# Substitutions in a nanobody designed against a Uma2 family endonuclease

## The starting design

The design was a 120-residue nanobody modelled against a Uma2 family endonuclease from Streptomycetaceae. All structures and binding outcomes here were computed rather than measured.

Target sequence: MSLAQVEVPQRTGISQPWTVEQVLRMPDDAEQRTELVGGSLLMSPSPGLPHQMASRRLANRLESAAAAAGFPIVVYEAVNVVFADSLLIPDIVLVDDLAASDEDGRAVPAEAVLLAVEIASPSNRANDVTVKPAIYAAAGIPWYWRLDMRPAPKLVISELEAGRYVERSVAPAGKDTSWEEPFPMTLNPLELLRLR

Starting nanobody: QVQLQESGGGLVQAGGSLRLSCAASGSTIRYYNMGWYRQAPGKEREQVAGIFRDGSTTYADSVKGRFTISRDNDTVYLQMNSLKPEDTAVYYCAAWRPGLRMTEENIAYWGQGTQVTVSS

Structure prediction before any mutation:
């Protein structure tokens, strides 16, 4: 099997499905993220300062907890994840460390993802709560977390069950909440946004 | 520590059926892909069937249409119908990490094996 070179569809006036390969070849844009949902491009702005701080801190906590449990994963922020007909950029993913090592260096395969995390923003909430989780579930990703930022940070922990995500835990702001799966962890989500 | 324990092997007449079970224990095993290999006397161990995390399956050509793999959480099953004498082998439960293909090099855990004997 070989991947033939595919010409990039014309952007003006022509409604053609985009392919994953075409999106991966697009130039990087520091001010926008480009995702592919079933052949259609989805453009979103780069995240703001509170989002970036929460992402970094949550990714650090996930990496530390996984290491303490001997869980063999790599934590990525904002990496391309390849699905059958989609290319998404979850805010954080945990990827099996063997499967992450040798691809083209620009994307990870969805089948190696163990956890996808979305940090909800007002401008992208519908995609974060509806479209992306449906794609993650169809790909069999075992865990889906959503960090809601407003009015205060709240983490919703969901596990894939029979093709749908079922909420298992909620970590509200201002309280240490503990859970055991995918590995033991304790979090007070206020810590993700604390400036001092 | 991960352990895989097969059960359900035995002696059966040609044309008969058996159902193999493999119970898995261990905190991380639920995230692995699982499947079955078999080894007949004097032959190399060969892939029989696999089930991936997304529910997709793979089968050796020699068993397609006769064998069905399924999984319920930590237990994987192999339903074997229309058994033939050439299906006689030790059947091994196997588990391999997500994102990897089902190849012997990628198998992280093996069961002890269960004997299936199909008499003519």
């Amino acid at each position: 099997m070989s991947l033939a070179q595919v010409e990039v569809p014309q952007r003006t006036g022509i409604s053609q499905p985009w392919t994953v390969e075409q999106v991966l070849r697009m130039p990087d844009d520091a001010e926008q993220r480009t995702e592919l949902v079933g052949g259609s491009l989805l453009m979103s702005p780069s995240p703001g300062l509170p989002h970036q701080m929460a992402s970094r801190r949550l990714a650090n906590r996930l990496e530390s907890a996984a290491a303490a449990a001997g869980f063999p994963i790599v934590v990525y922020e904002a990496v391309n994840v390849v699905f059958a007909d989609s290319l998404l950029i979850p805010d954080i993913v945990l990827v099996d460390d063997l499967a992450a090592s040798d691809e083209d260096g620009r994307a990870v395969p969805a089948e190696a993802v163990l956890l996808a995390v979305e940090i909800a923003s007002p401008s992208n909430r519908a995609n974060d709560v509806t479209v992306k989780p449906a794609i993650y579930a169809a790909a069999g990703i075992p865990w889906y977390w959503r960090l809601d930022m407003r009015p205060a940070p709240k983490l919703v922990i969901s596990e894939l069950e029979a093709g749908r995500y079922v909420e298992r835990s909620v970590a509200p702001a201002g309280k240490d909440t503990s859970w055991e799966e995918p590995f033991p962890m304790t979090l007070n989500p206020l810590e993700l946004l604390r400036l001092r | 520590q991960v352990q895989l324990q097969e059960s359900g092997g035995g002696l059966v007449q040609a044309g008969g059926s058996l159902r193999l079970s493999c119970a898995a224990s261990g905190s991380t095993i639920r995230y692995y892909n699982m499947g079955w290999y078999r080894q007949a006397p004097g032959k190399e161990r060969e892939q029989v069937a696999g089930i991936f995390r997304d529910g997709s399956t793979t089968y050796a050509d020699s068993v397609k249409g006769r064998f069905t793999i399924s999984r319920d959480n930590d237990t994987v099953y192999l339903q074997m119908n229309s058994l033939k004498p050439e299906d006689t082998a030790v059947y091994y439960c196997a588990a391999w990490r997500p994102g990897l293909r089902m190849t012997e090099e990628n198998i992280a855990y093996w069961g002890q094996g269960t004997q299936v004997t199909v008499s003519s």

Numbering is sequential along each chain, not by an antibody scheme. All three binding loops reached the target. In CDR1, Thr28 rested on target Phe71, and Arg30 formed salt bridges with target Glu159 and Glu181. Tyr31 lay against target Phe71, Leu114, Pro142 and Trp143, hydrogen bonding to the last. In CDR2, Arg53 hydrogen bonded to the target backbone at Ala110, Glu111, Val113 and Gly140. In CDR3, Arg97 paired with target Asp96 and Asp97, Pro98 touched target Asp96, and Gly99 made a backbone-to-backbone hydrogen bond with target Glu111.

Each variant was made from, and compared with, the working design, the best one so far. All substitutions were in the nanobody.

## Arg30 to His

Engineered into the starting design, Arg30 to His greatly loosened predicted binding. The variant could not be placed reliably on the target. Histidine is shorter than arginine and mostly uncharged, so it probably could not sustain the salt bridges to target Glu159 and Glu181.

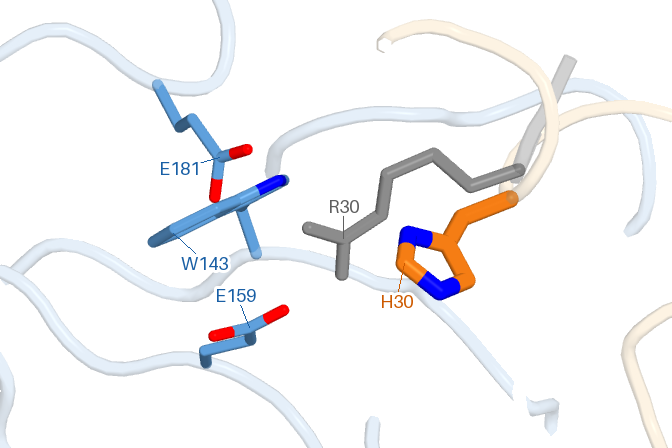
Arg30 to His, overlaid on the earlier pose, with the old side chain gray, the new one orange, and target Trp143, Glu159 and Glu181 blue. Throughout, dashed lines are the polar contacts of just the one model drawn; the text follows the consensus of the predictions, so the two can differ.

## Asp54 to Leu and Arg97 to Asp

With Asp54 to Leu and Arg97 to Asp, predicted binding went down sharply. The nanobody adopted a different pose, in which CDR2 position 54, formerly grazing target Ala139 and Gly140, met target Asp96 and Leu114. Position 97 lost its salt bridges and all stable contact. Charge reversal beside two target aspartates was a plausible cause, though it was not tested alone.

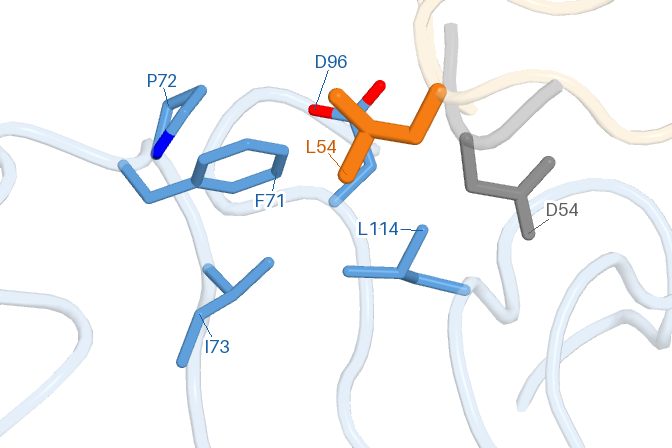
Asp54 to Leu near target Asp96 and Leu114, with the old nanobody overlaid on the new pose.

## Tyr31 to Arg and Gly99 to Pro

When Tyr31 to Arg and Gly99 to Pro were introduced, predicted binding declined steeply, and no dependable pose emerged. Either could have been responsible. Arginine brought charge to a largely nonpolar patch, while proline restricts the backbone and lacks an amide hydrogen, which could have disrupted the bond to target Glu111.

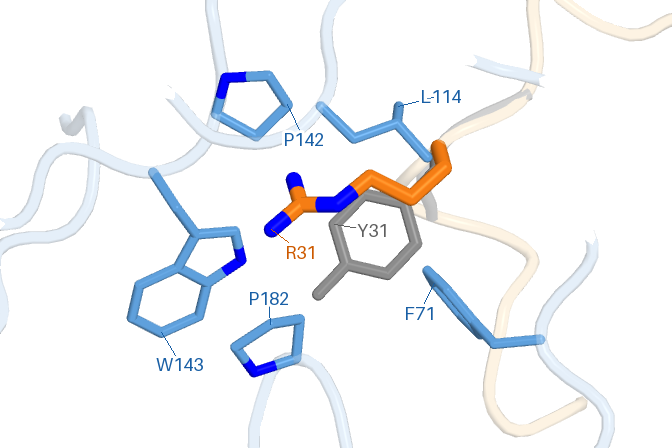
Tyr31 to Arg, overlaid on the earlier pose, among target Phe71, Leu114, Pro142 and Trp143.

## Arg30 to Phe and Arg97 to Leu

As far as predicted binding went, Arg30 to Phe with Arg97 to Leu was highly detrimental. The pose became uncertain, plausibly because neither hydrophobic replacement could pair with the target's carboxylates.

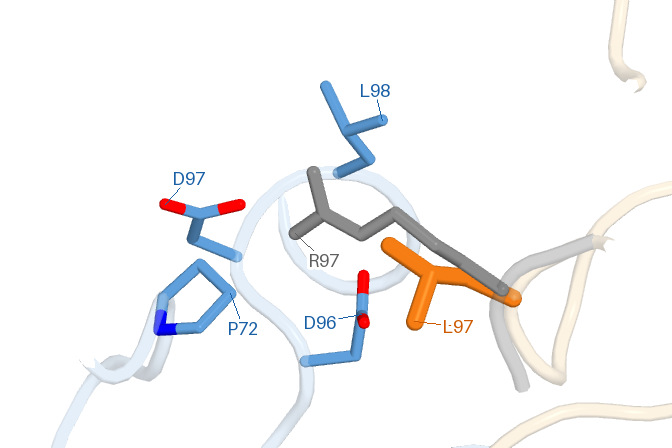
Arg97 to Leu, overlaid on the earlier pose, beside target Pro72, Asp96, Asp97 and Leu98.

## Tyr31 to Lys and Arg97 to Lys

With Tyr31 to Lys and Arg97 to Lys present, the nanobody's predicted hold loosened greatly, leaving its placement unresolved. Lys97 kept the positive charge but lacked arginine's broad hydrogen-bonding group, and Lys31 replaced a ring with a charged chain. Their effects could not be separated.

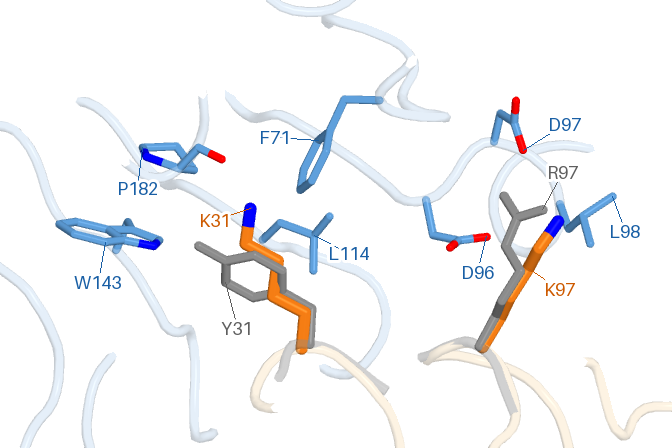
Arg97 to Lys and Tyr31 to Lys, overlaid on the earlier pose, near target Phe71, Asp96, Asp97 and Trp143.

## Arg53 to Phe, Arg97 to His and Leu100 to Phe

Engineered together, Arg53 to Phe, Arg97 to His and Leu100 to Phe weakened predicted binding severely. No trustworthy pose remained. Phenylalanine could not reproduce Arg53's hydrogen bonds to the target backbone, and histidine was probably a poor partner for the target aspartates. Leu100, in CDR3, had only brushed target Leu98.

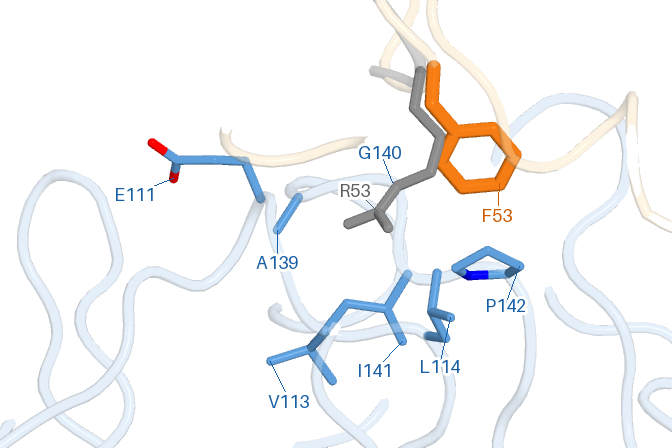
Arg53 to Phe, overlaid on the earlier pose, near target Glu111, Val113, Gly140 and Pro142.

## Thr28 to Phe

With Thr28 to Phe, predicted binding went up. Threonine had touched only target Phe71, whereas the ring also reached target Pro72, against which Arg97 no longer packed. Better coverage of this nonpolar loop probably explained the gain. This variant became the working design.

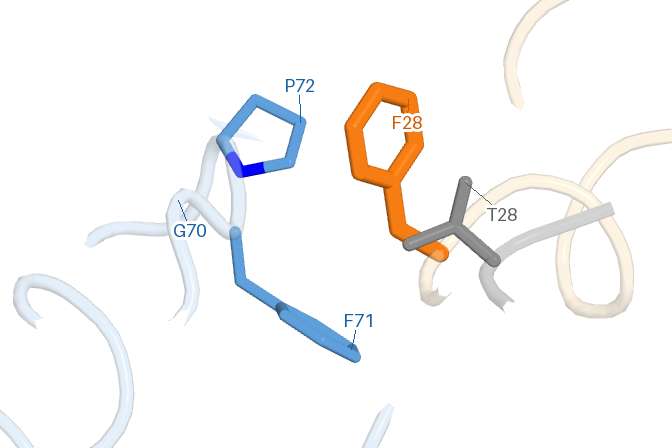
Thr28 to Phe beside target Gly70, Phe71 and Pro72.

## Phe28 to Ile and Tyr31 to Ile

When Phe28 to Ile and Tyr31 to Ile were introduced, predicted binding improved. The pose shifted, with Ile28 keeping only target Phe71, and Ile31 only target Leu114 and Pro142. Nanobody Ser27 gained contact and a hydrogen bond to the backbone of target Pro182. Arg30 gained target Pro142 but lost Glu181, and Arg53 lost its bonds to target Ala110 and Val113. These trades did not clearly explain the improvement. Both substitutions were carried forward.

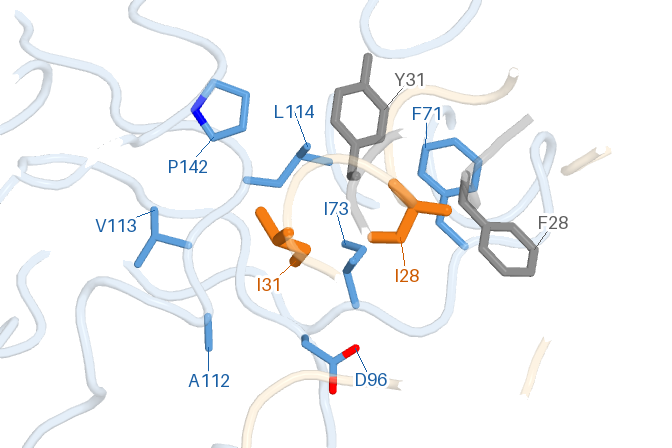
Tyr31 to Ile and Phe28 to Ile near target Phe71, Leu114 and Pro142.

## Ile31 to Tyr

For predicted binding, Ile31 to Tyr was detrimental. Tyrosine recovered target Phe71, Trp143 and Pro182, and the lost bonds of Arg30 and Arg53 returned. However, the pose shifted, parting Ser27 from target Pro182 and Arg30 from target Pro142. In this background, the smaller residue may have let the loop sit more favorably. Ile31 stayed.

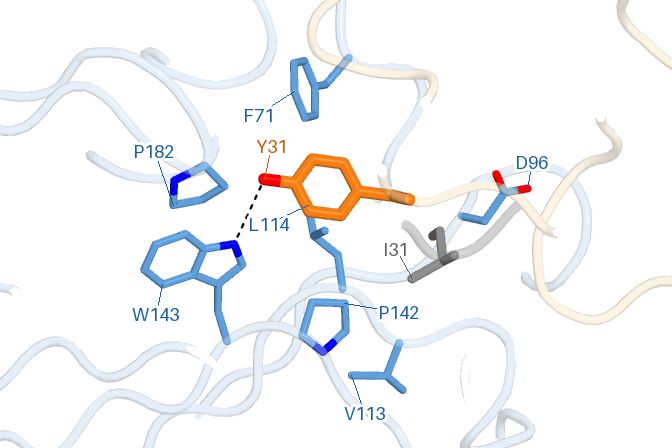
Ile31 to Tyr among target Phe71, Leu114, Pro142, Trp143 and Pro182.

## Ile28 to Thr, Pro98 to Leu and Ala108 to Tyr

With Ile28 to Thr, Pro98 to Leu and Ala108 to Tyr present, the predicted hold loosened greatly. Ile28 had touched target Phe71, and Pro98 target Asp96 and Ala112, while Ala108 in CDR3 had no lasting contact. The variant yielded no reliable pose from which to assign a cause.

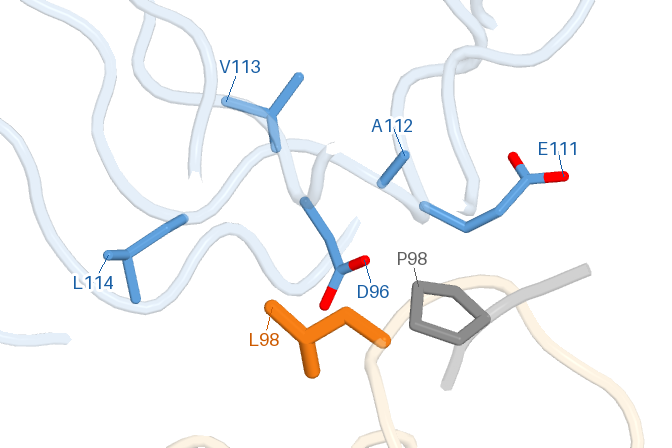
Pro98 to Leu near target Asp96, Ala112 and Leu114.

## Ile31 to Tyr, Pro98 to Leu and Ile107 to Ala

Engineered into the working design, Ile31 to Tyr, Pro98 to Leu and Ile107 to Ala tightened predicted binding. Nanobody Leu98 left target Asp96 and lay against target Ala112 and Leu114, a natural setting for an aliphatic chain. Tyr31 regained its broad contacts, Arg30 its bridge to target Glu181, and Gly99 its bond to target Glu111, while Ser27 lost target Pro182.

Because Tyr31 alone had been unfavorable, the gain appeared to require one or both CDR3 substitutions. Position 107 had no stable target contact before or after, making Leu98 the likelier contributor, though it was not isolated. All three were carried forward.

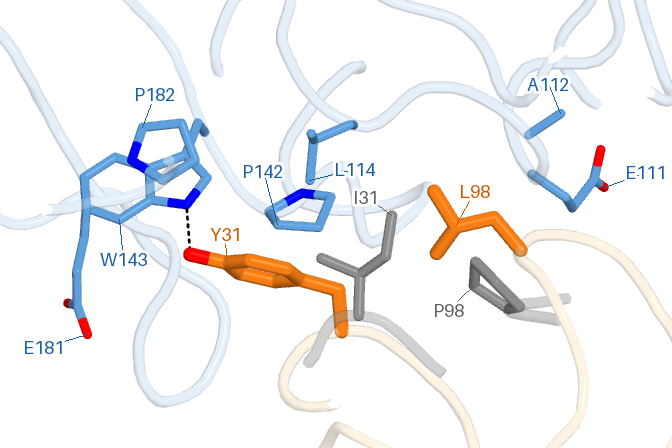
Ile31 to Tyr and Pro98 to Leu near target Ala112, Leu114 and Trp143, with the old nanobody overlaid on the new pose.

## Ser27 to Tyr, Tyr31 to Trp and Leu100 to Asp

With Ser27 to Tyr, Tyr31 to Trp and Leu100 to Asp, predicted binding fell sharply, and the pose was no longer well defined. Two larger rings may have crowded CDR1 around target Phe71, or Asp100 may have been repelled by the acidic surface near target Leu98.

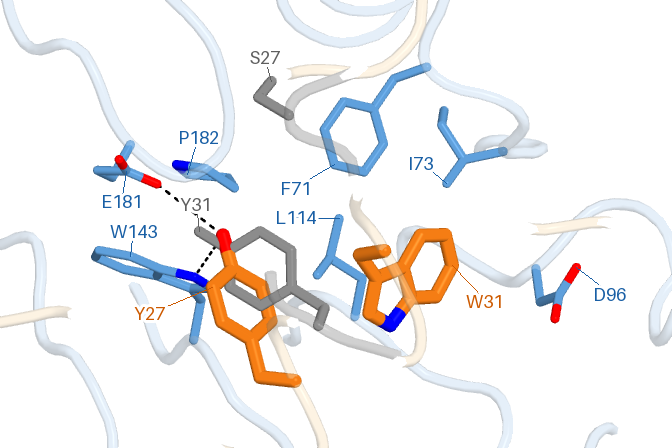
Tyr31 to Trp and Ser27 to Tyr near target Phe71, Trp143 and Pro182.

## Gly99 to Asp

When Gly99 to Asp was introduced, predicted binding declined steeply. Aspartate touched target Ala112, but the backbone hydrogen bond to target Glu111 disappeared. The new carboxylate also lay near that glutamate, probably adding repulsion.

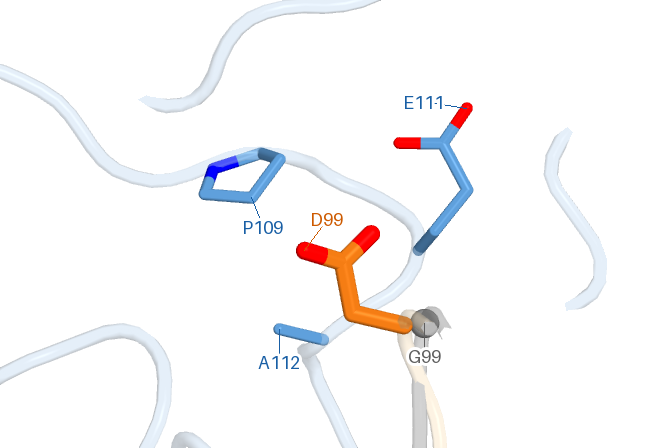
Gly99 to Asp beside target Pro109, Glu111 and Ala112.

## Gly99 to Thr

As far as predicted binding went, Gly99 to Thr was highly detrimental. Threonine likewise touched target Ala112 and lost the backbone bond, and nanobody Leu98 lost target Leu114. New contacts from Ser27 and Arg53 did not compensate. Since threonine is neutral, charge alone could not explain this position's sensitivity.

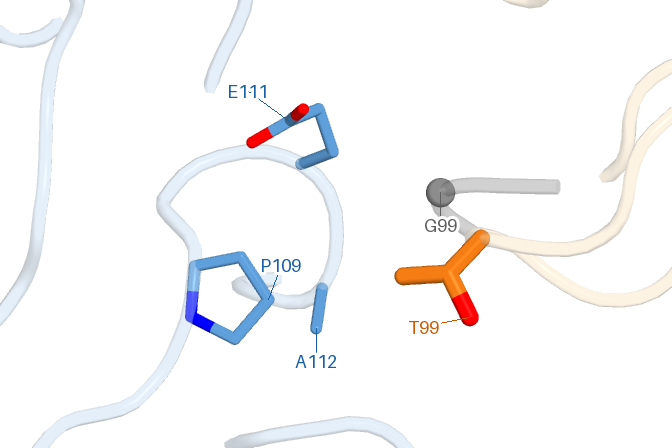
Gly99 to Thr beside target Pro109, Glu111 and Ala112.

## Ser27 to Gly, Ile28 to Val and Arg30 to His

With Ser27 to Gly, Ile28 to Val and Arg30 to His present, the predicted hold loosened greatly. Gly27 lost a marginal contact with target Phe71, Val28 kept Phe71 but lost target Pro72, and His30 made neither salt bridge. The earlier result for His30 alone suggested that it contributed heavily.

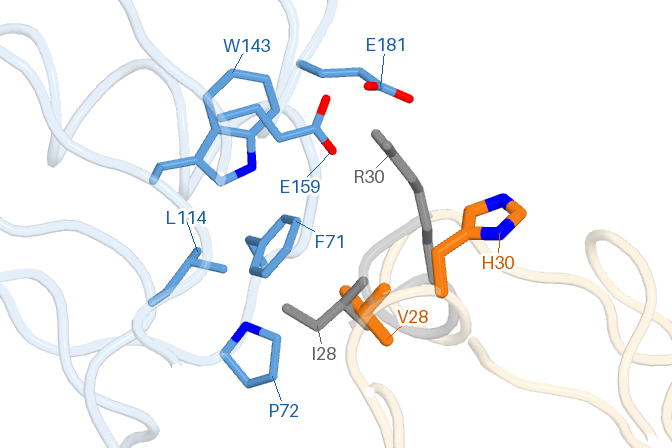
Ile28 to Val and Arg30 to His near target Phe71, Pro72, Glu159 and Glu181.

## Leu98 to Arg

Engineered into the working design, Leu98 to Arg greatly loosened predicted binding. The pose shifted as arginine abandoned target Ala112 and Leu114 and hydrogen bonded to the target backbone at Ala110, Glu111, Val113 and Gly140, the site Arg53 had originally occupied. Arg53 left target Gly140 and Pro142 and paired with target Glu159. The new polar bonds apparently did not repay the lost nonpolar packing and the rearrangement.

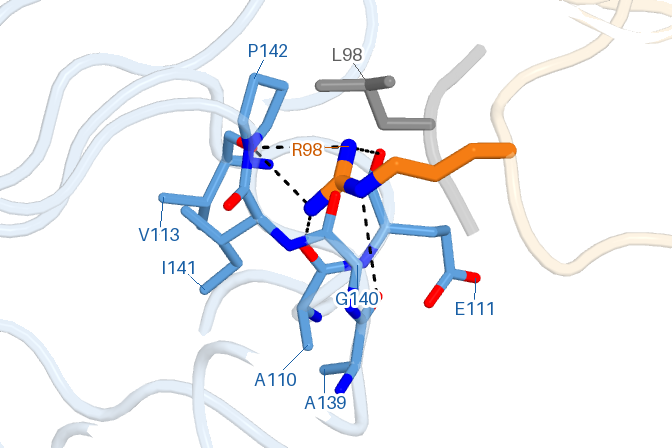
Leu98 to Arg near target Ala110, Glu111, Val113 and Gly140, with the old nanobody overlaid on the new pose.

## Ile28 to Thr, Leu98 to Ile and Thr103 to Ser

With Ile28 to Thr, Leu98 to Ile and Thr103 to Ser, predicted binding went down sharply. Thr28 lost target Pro72, but Ile98 kept target Ala112 and Leu114 and added Asp96, and Tyr31 gained a hydrogen bond to target Glu181. Position 103, in CDR3, had no stable contact either way. These modest changes did not account for so large a decline.

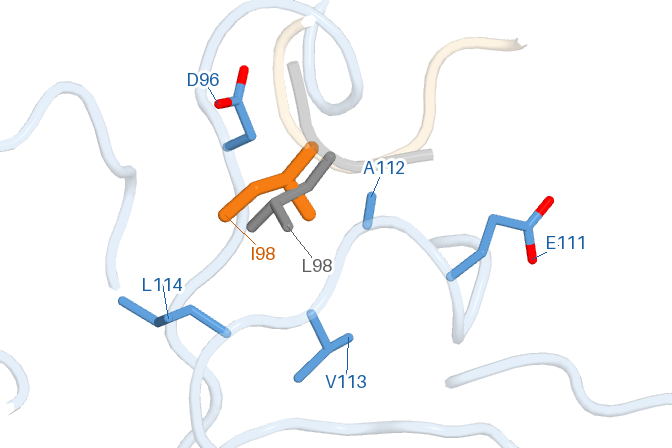
Leu98 to Ile near target Asp96, Ala112 and Leu114.

## Gly99 to Arg

When Gly99 to Arg was introduced, predicted binding declined steeply. Arginine lay along target Pro109, Glu111 and Ala112, and Arg97 gained a bond to the backbone of target Pro72, but the backbone bond to Glu111 was again lost. Acidic, neutral and basic replacements had all broken it, suggesting that it depended on glycine's small size or flexibility.

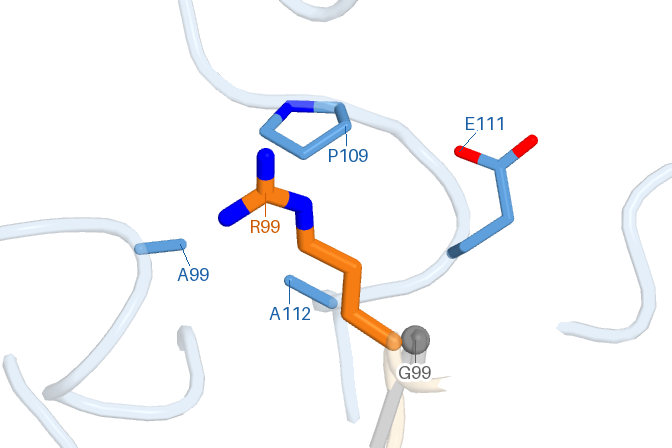
Gly99 to Arg beside target Pro109, Glu111 and Ala112.

## The final design

The best design overall came from combining Ile31 to Tyr, Pro98 to Leu and Ile107 to Ala. Its net changes from the start were Thr28 to Ile, Pro98 to Leu and Ile107 to Ala. It was predicted to bind far better than the starting design, with a confidently modelled interface.

Final nanobody: QVQLQESGGGLVQAGGSLRLSCAASGSIIRYYNMGWYRQAPGKEREQVAGIFRDGSTTYADSVKGRFTISRDNDTVYLQMNSLKPEDTAVYYCAAWRLGLRMTEENAAYWGQGTQVTVSS

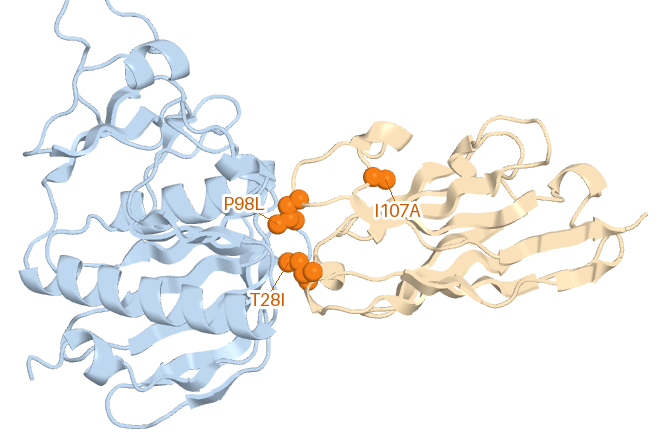
The whole final complex, with the target pale blue, the nanobody pale orange, and side chains that differ from the start as orange spheres.

## What this target wants from a binder

The predictions favored hydrophobic side chains on the target's nonpolar patches: isoleucine or phenylalanine at nanobody position 28, against target Phe71 and Pro72, and leucine at 98, against target Ala112 and Leu114. Position 31, facing target Leu114 and Pro142, depended on context. Isoleucine was preferred with Pro98, whereas the best design used tyrosine, which also hydrogen bonded to target Trp143.

Around these patches, the predictions favored retaining nanobody Arg30 for target Glu159 and Glu181, Arg97 for target Asp96 and Asp97, and Arg53 for the target backbone at Gly140. Only Arg30 was replaced on its own, so the evidence for the other two was less direct. Glycine was strongly favored at position 99, where it bonded to the backbone of target Glu111.

The predictions argued against removing those arginines, adding a side chain at 99, or placing arginine at 98 and, less certainly, positive charge at 31. They also gave no reason to pursue extra contacts for their own sake, since several variants gained new ones yet were predicted to bind far less well.